# Minibinder against a putative S-adenosylmethionine-dependent methyltransferase

The target was the putative S-adenosylmethionine-dependent methyltransferase MSMEI_2290, from Planctomycetia.

Target sequence: MNDLIEVVSDFTPKTAWEKHVTATRWGKYITDVEQRLILQGQELAGPPVTALEIGIGGGRWGKMLSDLGWQITGTDIDRASLDICLERIPHAECICVEPGSEEFPSPSESVRLLLGIEVSEMLECDWFIQEAQRVLEPGGVFVGVFQNRSSLRGLLKNWFPTKGDPNASTHYKVAYSPWRKQMTKHGFNMIEEEGLCWLPFFSRGSDSRMIPAAVAVEQWSGLRRMASLSPWIVFIAQKVG

Starting minibinder: MLTKEEKEELVEDLHKILWKKLTKIAKSKGIDDVDDSDKELLRSWVNSLVDVFLIRIAKASGSNGPLEEFKKEYM

In silico complex, binder last:
């Protein structure tokens, strides 16, 4: 089993997020999984027609999809990032949306592929699921990253009252599992679900030399198949009918 | 049904297994020294993995049997 796949070649990072994820071992780990599932999802959705990316940023993933033949529509609240995106993808439709907007710019059943990468605060909301269902064609594909904010510590706090920080993470709520049920209720079939980010996140250690070893343990232990308990879940969903 | 002592032993064994595997793989990648700050982060990570395995073991026992027994006894 190989270590993390190297970050996309020829990509010049320009946003702060891009610089971080291309420069760190943690970023490469995340990139490997996200890229693989985005590529799997777009192949499931193909052939390329219209793709919508919510929170497109500087167009890191949008550029990859554009190179594969997708027509890109991207949204973000940050105009500066969209300017970078348009430089990278001159024919993309880049739409700056108001913070708090609860609708996608696309007509009903006009999108074959939807991306919601690392926009978990929106993605977990019911309006987001409803809009995803609305804009996708029947059989259309939704690839996303769900950041499971429920804490395993909260679940174990009920089992083992810890003497630790009383302000530690709240109760373990199966935030992914209830959300997953709402996805199914809205007509999505979950095709792939991969759990990741058992490692420390952004803080110190994001470029630790130990990350490749920790990733190998994660893979060896089968943790990637335990999606509902994972800090992050990368998923591929398909709209049924 | 696991006693309290058996559960504590399981936790300790899981820690040993995970830490041993981690350090073995790290050595195979040429990493013999672990920075003190990395040790703390990795220790926290191992604790989280143990928690996941305990929950998985409880679920694998069917209708949350070990988990429910654990809750009744200690919560």
């Amino acid at each position: 089993m190989n270590d993390l796949i190297e970050v996309v070649s020829d990509f010049t990072p320009k946003t702060a997020w891009e610089k971080h994820v291309t420069a760190t071992r943690w970023g490469k780990y995340i990139t490997d999984v996200e890229q693989r599932l985005i590529l799997q999802g777009q192949e499931l959705a193909g052939p390329p027609v219209t793709a919508l990316e919510i929170g497109i940023g500087g167009g890191r993933w949008g550029k990859m999809l554009s190179d594969l033949g997708w027509q890109i529509t991207g949204t973000d609240i940050d105009r500066a990032s969209l300017d970078i995106c348009l430089e990278r993808i001159p024919h993309a439709e880049c739409i700056c949306v108001e913070p708090g907007s609860e609708e996608f710019p696309s007509p009903s059943e006009s999108v074959r592929l939807l991306l919601g990468i690392e926009v978990s605060e929106m993605l977990e909301c019911d309006w987001f699921i409803q809009e995803a269902q609305r804009v996708l064609e029947p059989g259309g594909v939704f690839v996303g990253v769900f950041q499971n904010r429920s804490s395993l510590r909260g679940l174990l706090k009920n089992w083992f009252p810890t003497k630790g920080d009383p302000n530690a993470s709240t109760h373990y709520k199966v935030a992914y599992s209830p959300w997953r049920k709402q996805m199914t209720k809205h007509g999505f079939n979950m095709i792939e679900e991969e759990g990741l980010c058992w490692l420390p996140f952004f803080s110190r250690g994001s470029d630790s030399r130990m990350i490749p070893a920790a990733v190998a343990v994660e893979q060896w232990s089968g943790l990637r198949r335990m999606a509902s308990l994972s800090p992050w879940i990368v998923f591929i969903a398909q709209k049924v009918g | 049904m696991l006693t309290k002592e058996e559960k504590e032993e399981l936790v300790e064994d899981l820690h040993k297994i995970l830490w041993k595997k981690l350090t073995k793989i790290a050595k195979s990648k040429g990493i013999d020294d672990v920075d003190d700050s990395d040790k703390e982060l990795l220790r926290s990570w191992v604790n989280s993995l143990v928690d996941v395995f305990l929950i998985r073991i409880a679920k694998a026992s069917g209708s949350n049997g070990p988990l429910e027994e654990f809750k009744k006894e200690y919560m």

All structures and binding effects described here were calculated; none was measured in the lab.

## Helix 2 and helix 3 beside W198 and W159

It seemed that the L49K/L67F mutant, made from the starting design, would bind the target less strongly than that parent. In the parent, binder L49 on helix 2 packed against target W198 and L223, while L67 on helix 3 only grazed W159. The mutant's predicted placement was too uncertain to read new contacts from. A likely reason is that K49 brought a positive charge to a greasy spot, but L67F came with it and the two were not separated. The parent stayed as it was.

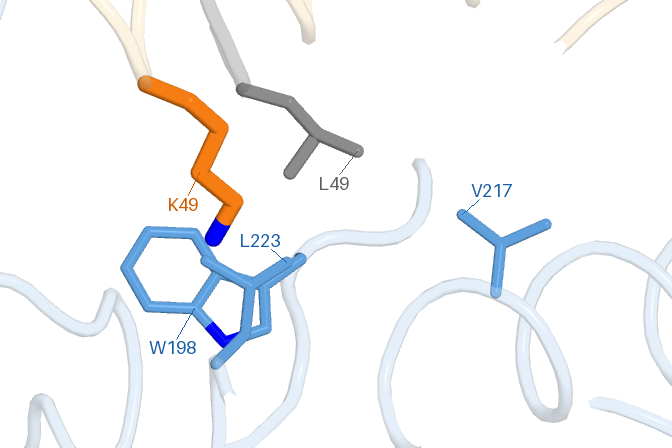
Close-up of L49K laid onto the parent's pose, with the old side chain gray, the new one orange and target residues W198, V217 and L223 blue. Throughout, dashed lines are the polar contacts of just the one model drawn; the text counts only contacts that most of the models share.

The I25V mutant was predicted to bind the target about as well as the parent. On helix 1 of the binder, I25 lay against target A213 and A216; V25 kept A213 and lost A216. Valine is one carbon smaller but just as apolar, which probably explains the small effect. Elsewhere, binder F53 picked up L223, and Y74 picked up W220 and S221. The mutation was not carried forward.

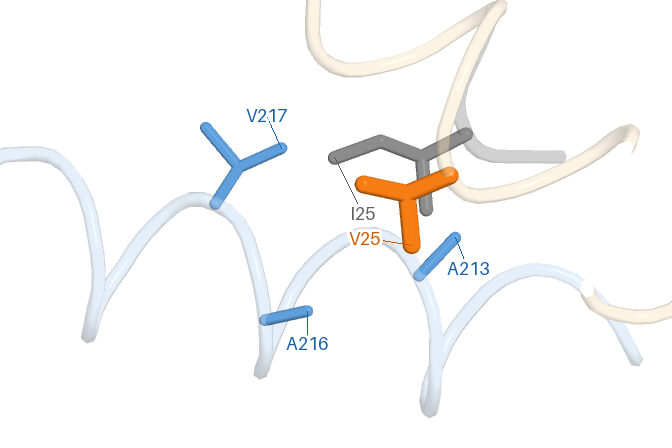
Close-up of I25V beside target residues A213, A216 and V217.

With K59E and M75V applied together, contact with the target was expected to persist unchanged. K59 sat on helix 2 and M75 at the binder's C-terminal end, and neither had a steady target contact before or after. Even the charge reversal at position 59 had nothing nearby to act on, which fits the flat result. The parent was kept.

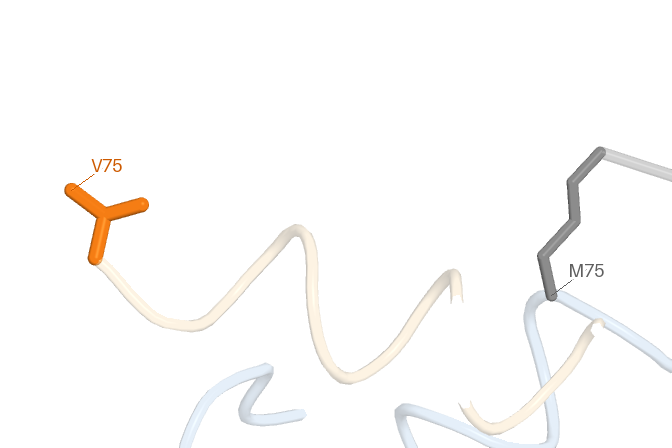
Close-up of M75V, with the old binder laid onto the new pose and no target residue close enough to be drawn.

## Positions 18 and 38, near W220 and S208

Here L18A with D38Q was predicted to lower binding by a large margin. L18, on helix 1, had only light contact with target V217 and W220, whereas D38, at the start of helix 2, hydrogen-bonded to S208. No trustworthy contacts could be read for the mutant. Glutamine is polar but lacks aspartate's negative charge, and alanine is much smaller than leucine; either change could have contributed. The parent was unchanged.

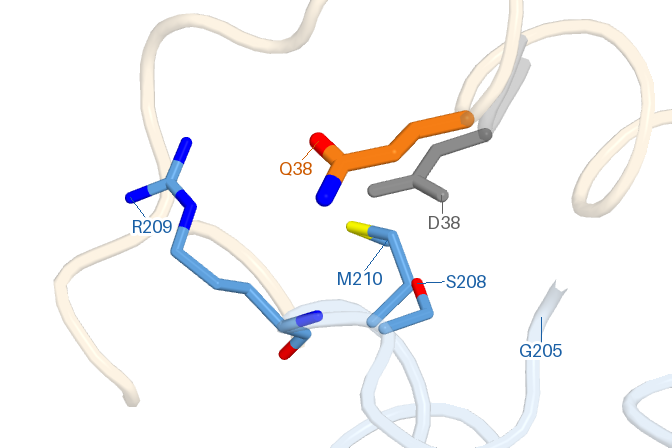
Close-up of D38Q beside target residues G205, S208, R209 and M210.

Our model suggested that L18R severely hindered recognition of the target. This mutation stood alone, so the predicted loss belonged to position 18. Arginine put a long, charged side chain where leucine had brushed V217 and W220, an apolar neighborhood that probably suited it poorly. Still, such a light contact does not fully explain so large a drop, and the mutant's own placement was unclear. L18 stayed in the parent.

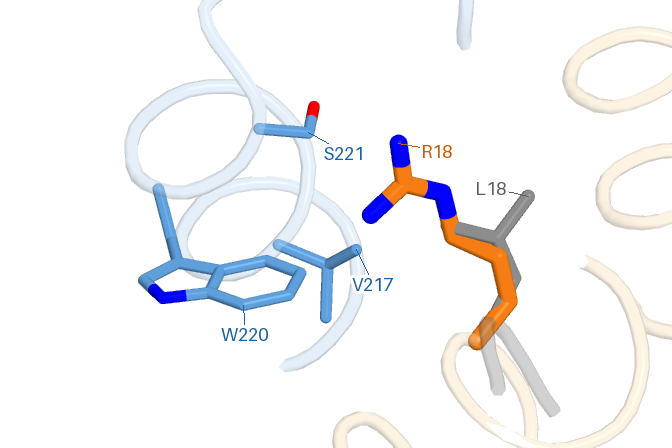
Close-up of L18R beside target residues V217, W220 and S221.

## From the helix 3 end to helix 1

It seemed that the F70L mutant would bind the target about as strongly as the parent. F70, on helix 3, had packed against target W159; L70 made no steady contact at all. Losing an aromatic contact without a predicted penalty suggests that this one contributed little in that pose. The parent kept F70.

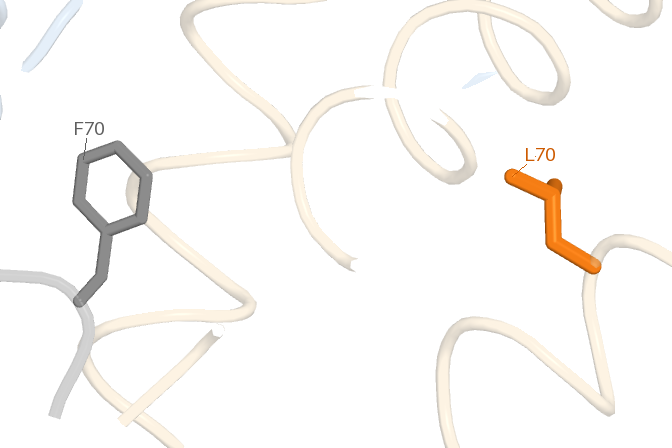
Close-up of F70L, with the old binder laid onto the new pose and no target residue close enough to be drawn.

The K21G/I25V mutant was predicted to bind the target much worse. K21, on helix 1, had lain along target W220, and I25 against A213 and A216. The modelled complex became too uncertain to show what replaced them. I25V alone had been neutral in this same parent, so the loss points to K21G, or to the pairing. Glycine has no side chain with which to cover W220, a plausible cause. Neither mutation was kept.

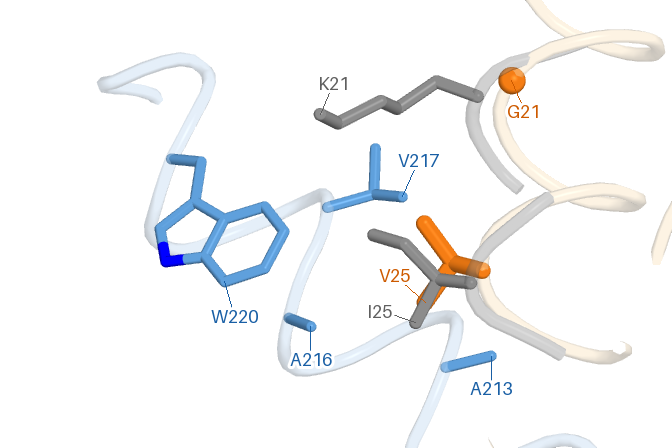
Close-up of K21G and I25V beside target residues A213, A216, V217 and W220.

When A26W and I55M were applied together, contact with the target was expected to weaken greatly. A26, on helix 1, had packed on target M210, and I55, on helix 2, on L229. No dependable arrangement emerged for either new side chain. Tryptophan is far bulkier than alanine and may not have fitted against M210, but I55M was never tried alone, so the blame stays shared. The parent stood.

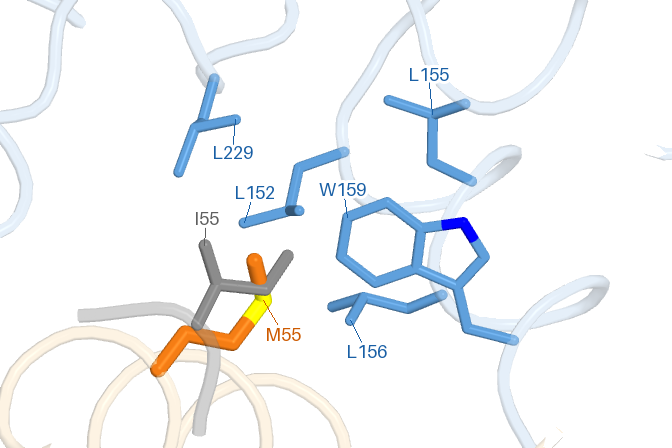
Close-up of I55M beside target residues L152, L155, L156, W159 and L229.

## The loop at I31, facing R209 and M210

Here I31Y with D51L lowered predicted binding by a wide margin. I31, in the loop between helices 1 and 2, had packed on target R209 and M210; D51, on helix 2, had packed on L156. The mutant gave no clear view of either site. Tyrosine is larger than isoleucine and carries a polar hydroxyl, so it may have crowded the loop, though D51L could equally be responsible. The parent did not change.

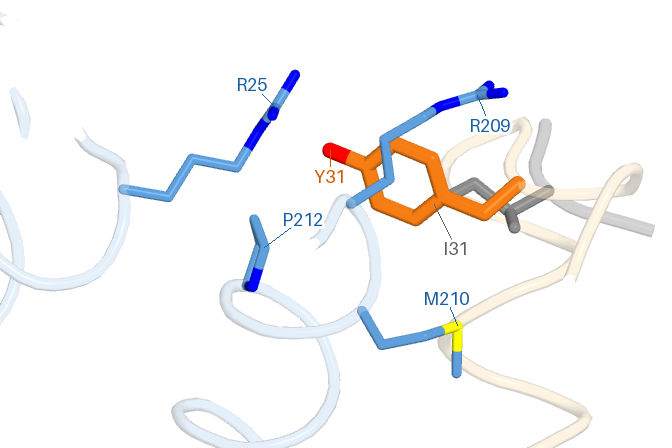
Close-up of I31Y beside target residues R25, R209, M210 and P212.

Our model suggested that I31V enhanced recognition of the target, by a plain but not large margin. V31 still packed on target R209 and M210, so the apolar contact survived with a slightly smaller side chain. In addition, the backbone of the neighboring binder residue G30 gained a hydrogen bond to R209. That added bond may account for the improvement. I31V was carried forward, and this mutant became the parent.

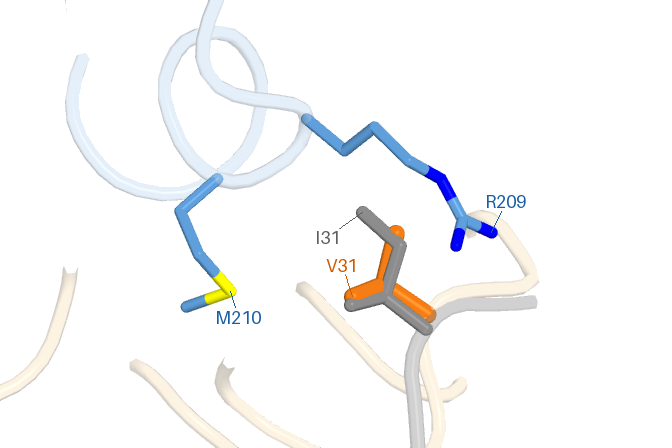
Close-up of I31V beside target residues R209 and M210.

## Helix 2 against P200 and F201

It seemed that the L42F/S48G mutant would bind the target much more strongly than the parent. In the parent, L42 on helix 2 packed on target F201 and M210; F42 packed on P200 and F201 instead. S48, further along the helix, had lightly touched L152 and R153, and G48 lightly touched L152 and L156. The binder also settled into a different pose. An aromatic ring suits a surface made of proline and phenylalanine, which may have helped, but the shares of L42F, S48G and the new pose could not be separated. Both mutations joined I31V in the new parent.

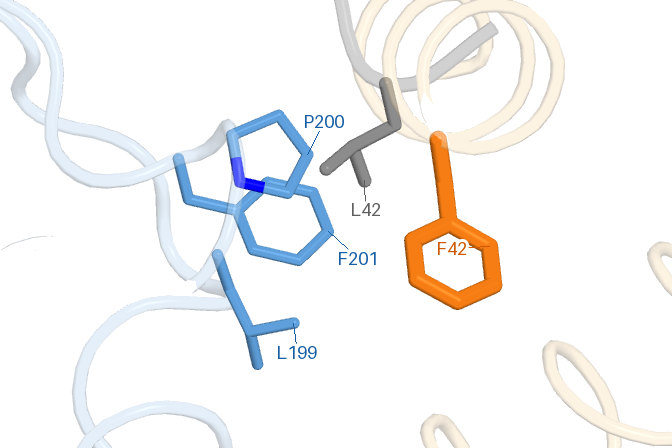
Close-up of L42F, with the old binder laid onto the new pose, beside target residues L199, P200 and F201.

## W159, F160 and helix 1 in the new pose

The I55V/E73R mutant was predicted to bind the target about as well as the parent. In the new pose, I55 packed on target W159 and F160; V55 kept only W159. Position 73, on helix 3, had no steady target contact with either side chain. Valine remained apolar, so the trimmed contact was probably a minor loss. The parent was retained.

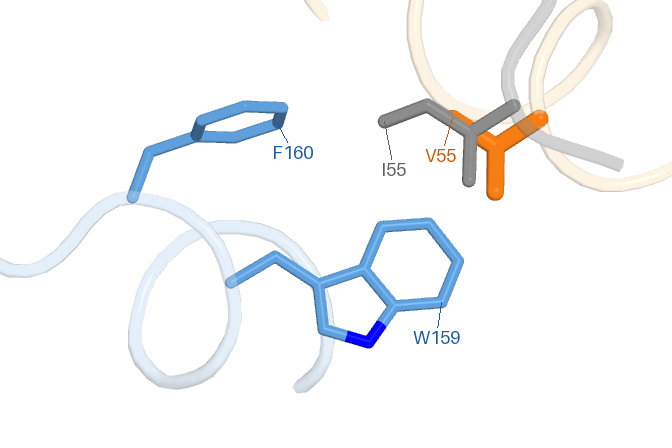
Close-up of I55V beside target residues W159 and F160.

When K29F and I55V were applied, contact with the target was expected to persist at its former strength. K29, on helix 1, had packed on target P212; F29 reached P212, A213 and A216. I55V again gave up F160 and kept W159. The wider apolar contact of F29 brought no net predicted gain, perhaps because it cost a charged, water-friendly side chain. Neither mutation was carried forward.

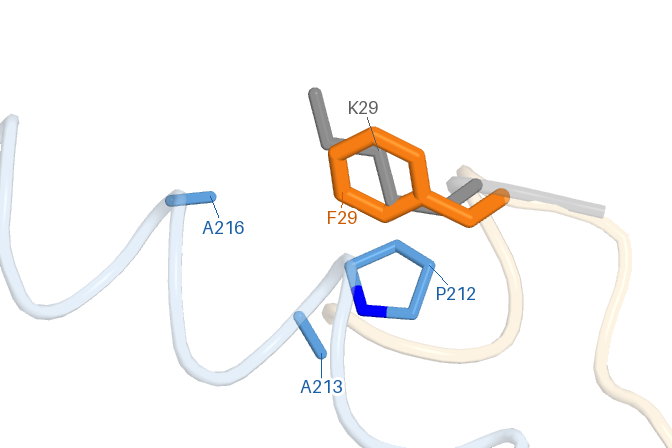
Close-up of K29F beside target residues P212, A213 and A216.

Here K24A sharply lowered predicted binding. Neither K24, on helix 1, nor its alanine replacement had a steady target contact, so the cause was not local. Binder L22 gained target A213, but at the other end of the interface V52 lost W159, K71 lost its hydrogen bond to the W159 backbone, and M75 lost F160. Those losses fit the weaker prediction, yet the contacts do not show why a change at position 24 would bring them about. K24 stayed.

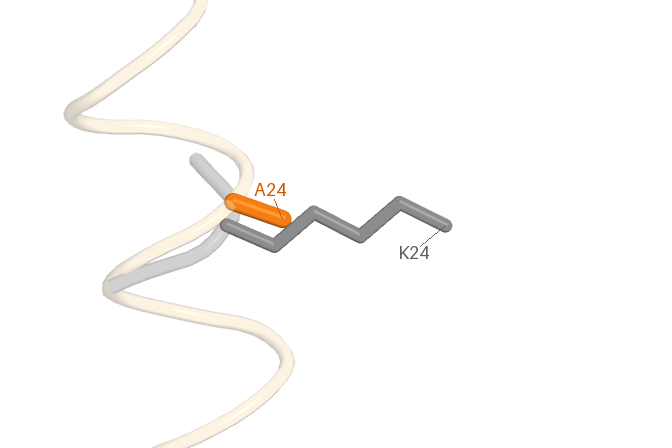
Close-up of K24A, with no target residue close enough to be drawn.

Our model suggested that L22M with I55H strongly hindered recognition of the target. L22, on helix 1, had packed on target F201 and M210; M22 moved to M210, A213 and V217. H55 kept W159 but lost F160, while L67 also lost F160 and K71 its bond to the W159 backbone. Histidine is more polar than isoleucine and probably suited this aromatic patch less well, but L22M was not tested apart from it. The parent remained.

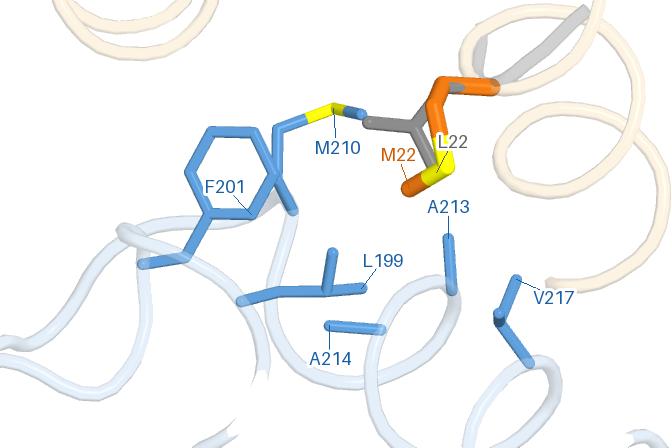
Close-up of L22M beside target residues L199, F201, M210, A213, A214 and V217.

## Position 42 on its own

It seemed that the F42K mutant would bind the target far less strongly than the parent. F42 had packed on target P200 and F201, and with lysine there the modelled complex lost its definition. Swapping an aromatic ring for a flexible charged chain probably forfeited that apolar contact. As a single mutation, it showed that the side chain at 42 mattered in this parent. F42 was kept.

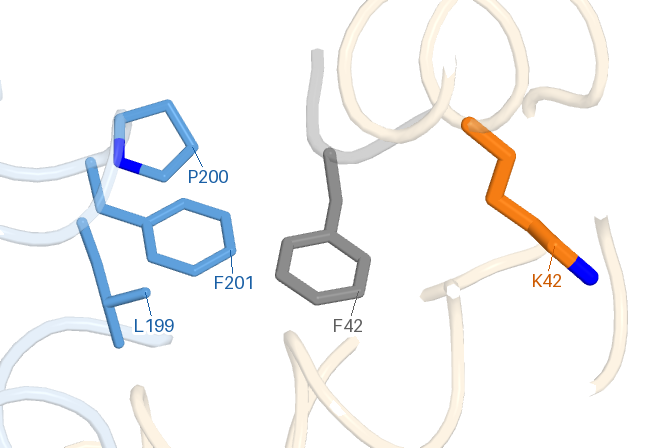
Close-up of F42K laid onto the parent's pose, beside target residues L199, P200 and F201.

## The best design

The best design overall carried I31V, L42F and S48G, and was predicted to bind far better than the starting design.

Best minibinder: MLTKEEKEELVEDLHKILWKKLTKIAKSKGVDDVDDSDKELFRSWVNGLVDVFLIRIAKASGSNGPLEEFKKEYM

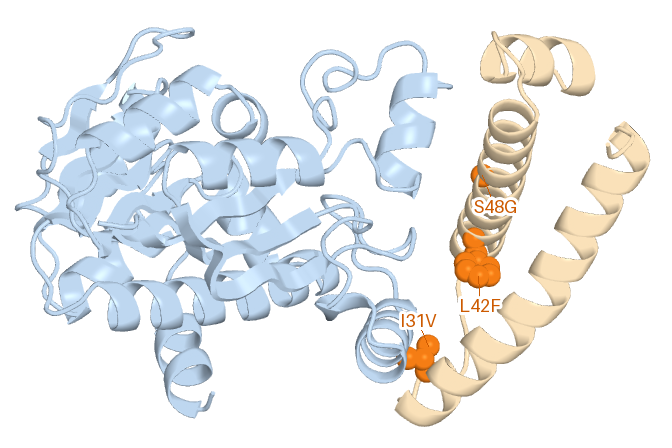
The whole complex of the best design, with the target pale blue, the binder pale orange and the side chains changed from the start as orange spheres.

## What this target wanted from a binder

The predictions favored an apolar helix 2 face. F42 and L41 covered target P200 and F201, W45 packed on L152, L199 and P200 and hydrogen-bonded to the W198 backbone, and V52 and I55 met W159. At 42, phenylalanine was favored and lysine was not. Position 55 accepted valine, while methionine and histidine appeared only in losing pairs.

On helix 1, L22, I25 and A26 faced M210, A213 or F201. Valine was tolerated at 25. Leucine was the safer choice at 18, and lysine at 24, though the contacts explained neither fully. Lysine also looked preferable to glycine at 21.

In the loop, a compact apolar residue at 31 suited R209 and M210, and D38 was worth keeping for its hydrogen bond to S208. The predictions advised against placing charge on the apolar patches, and gave reason for caution with much bulkier side chains at 26 and 31, where the evidence came from paired mutations.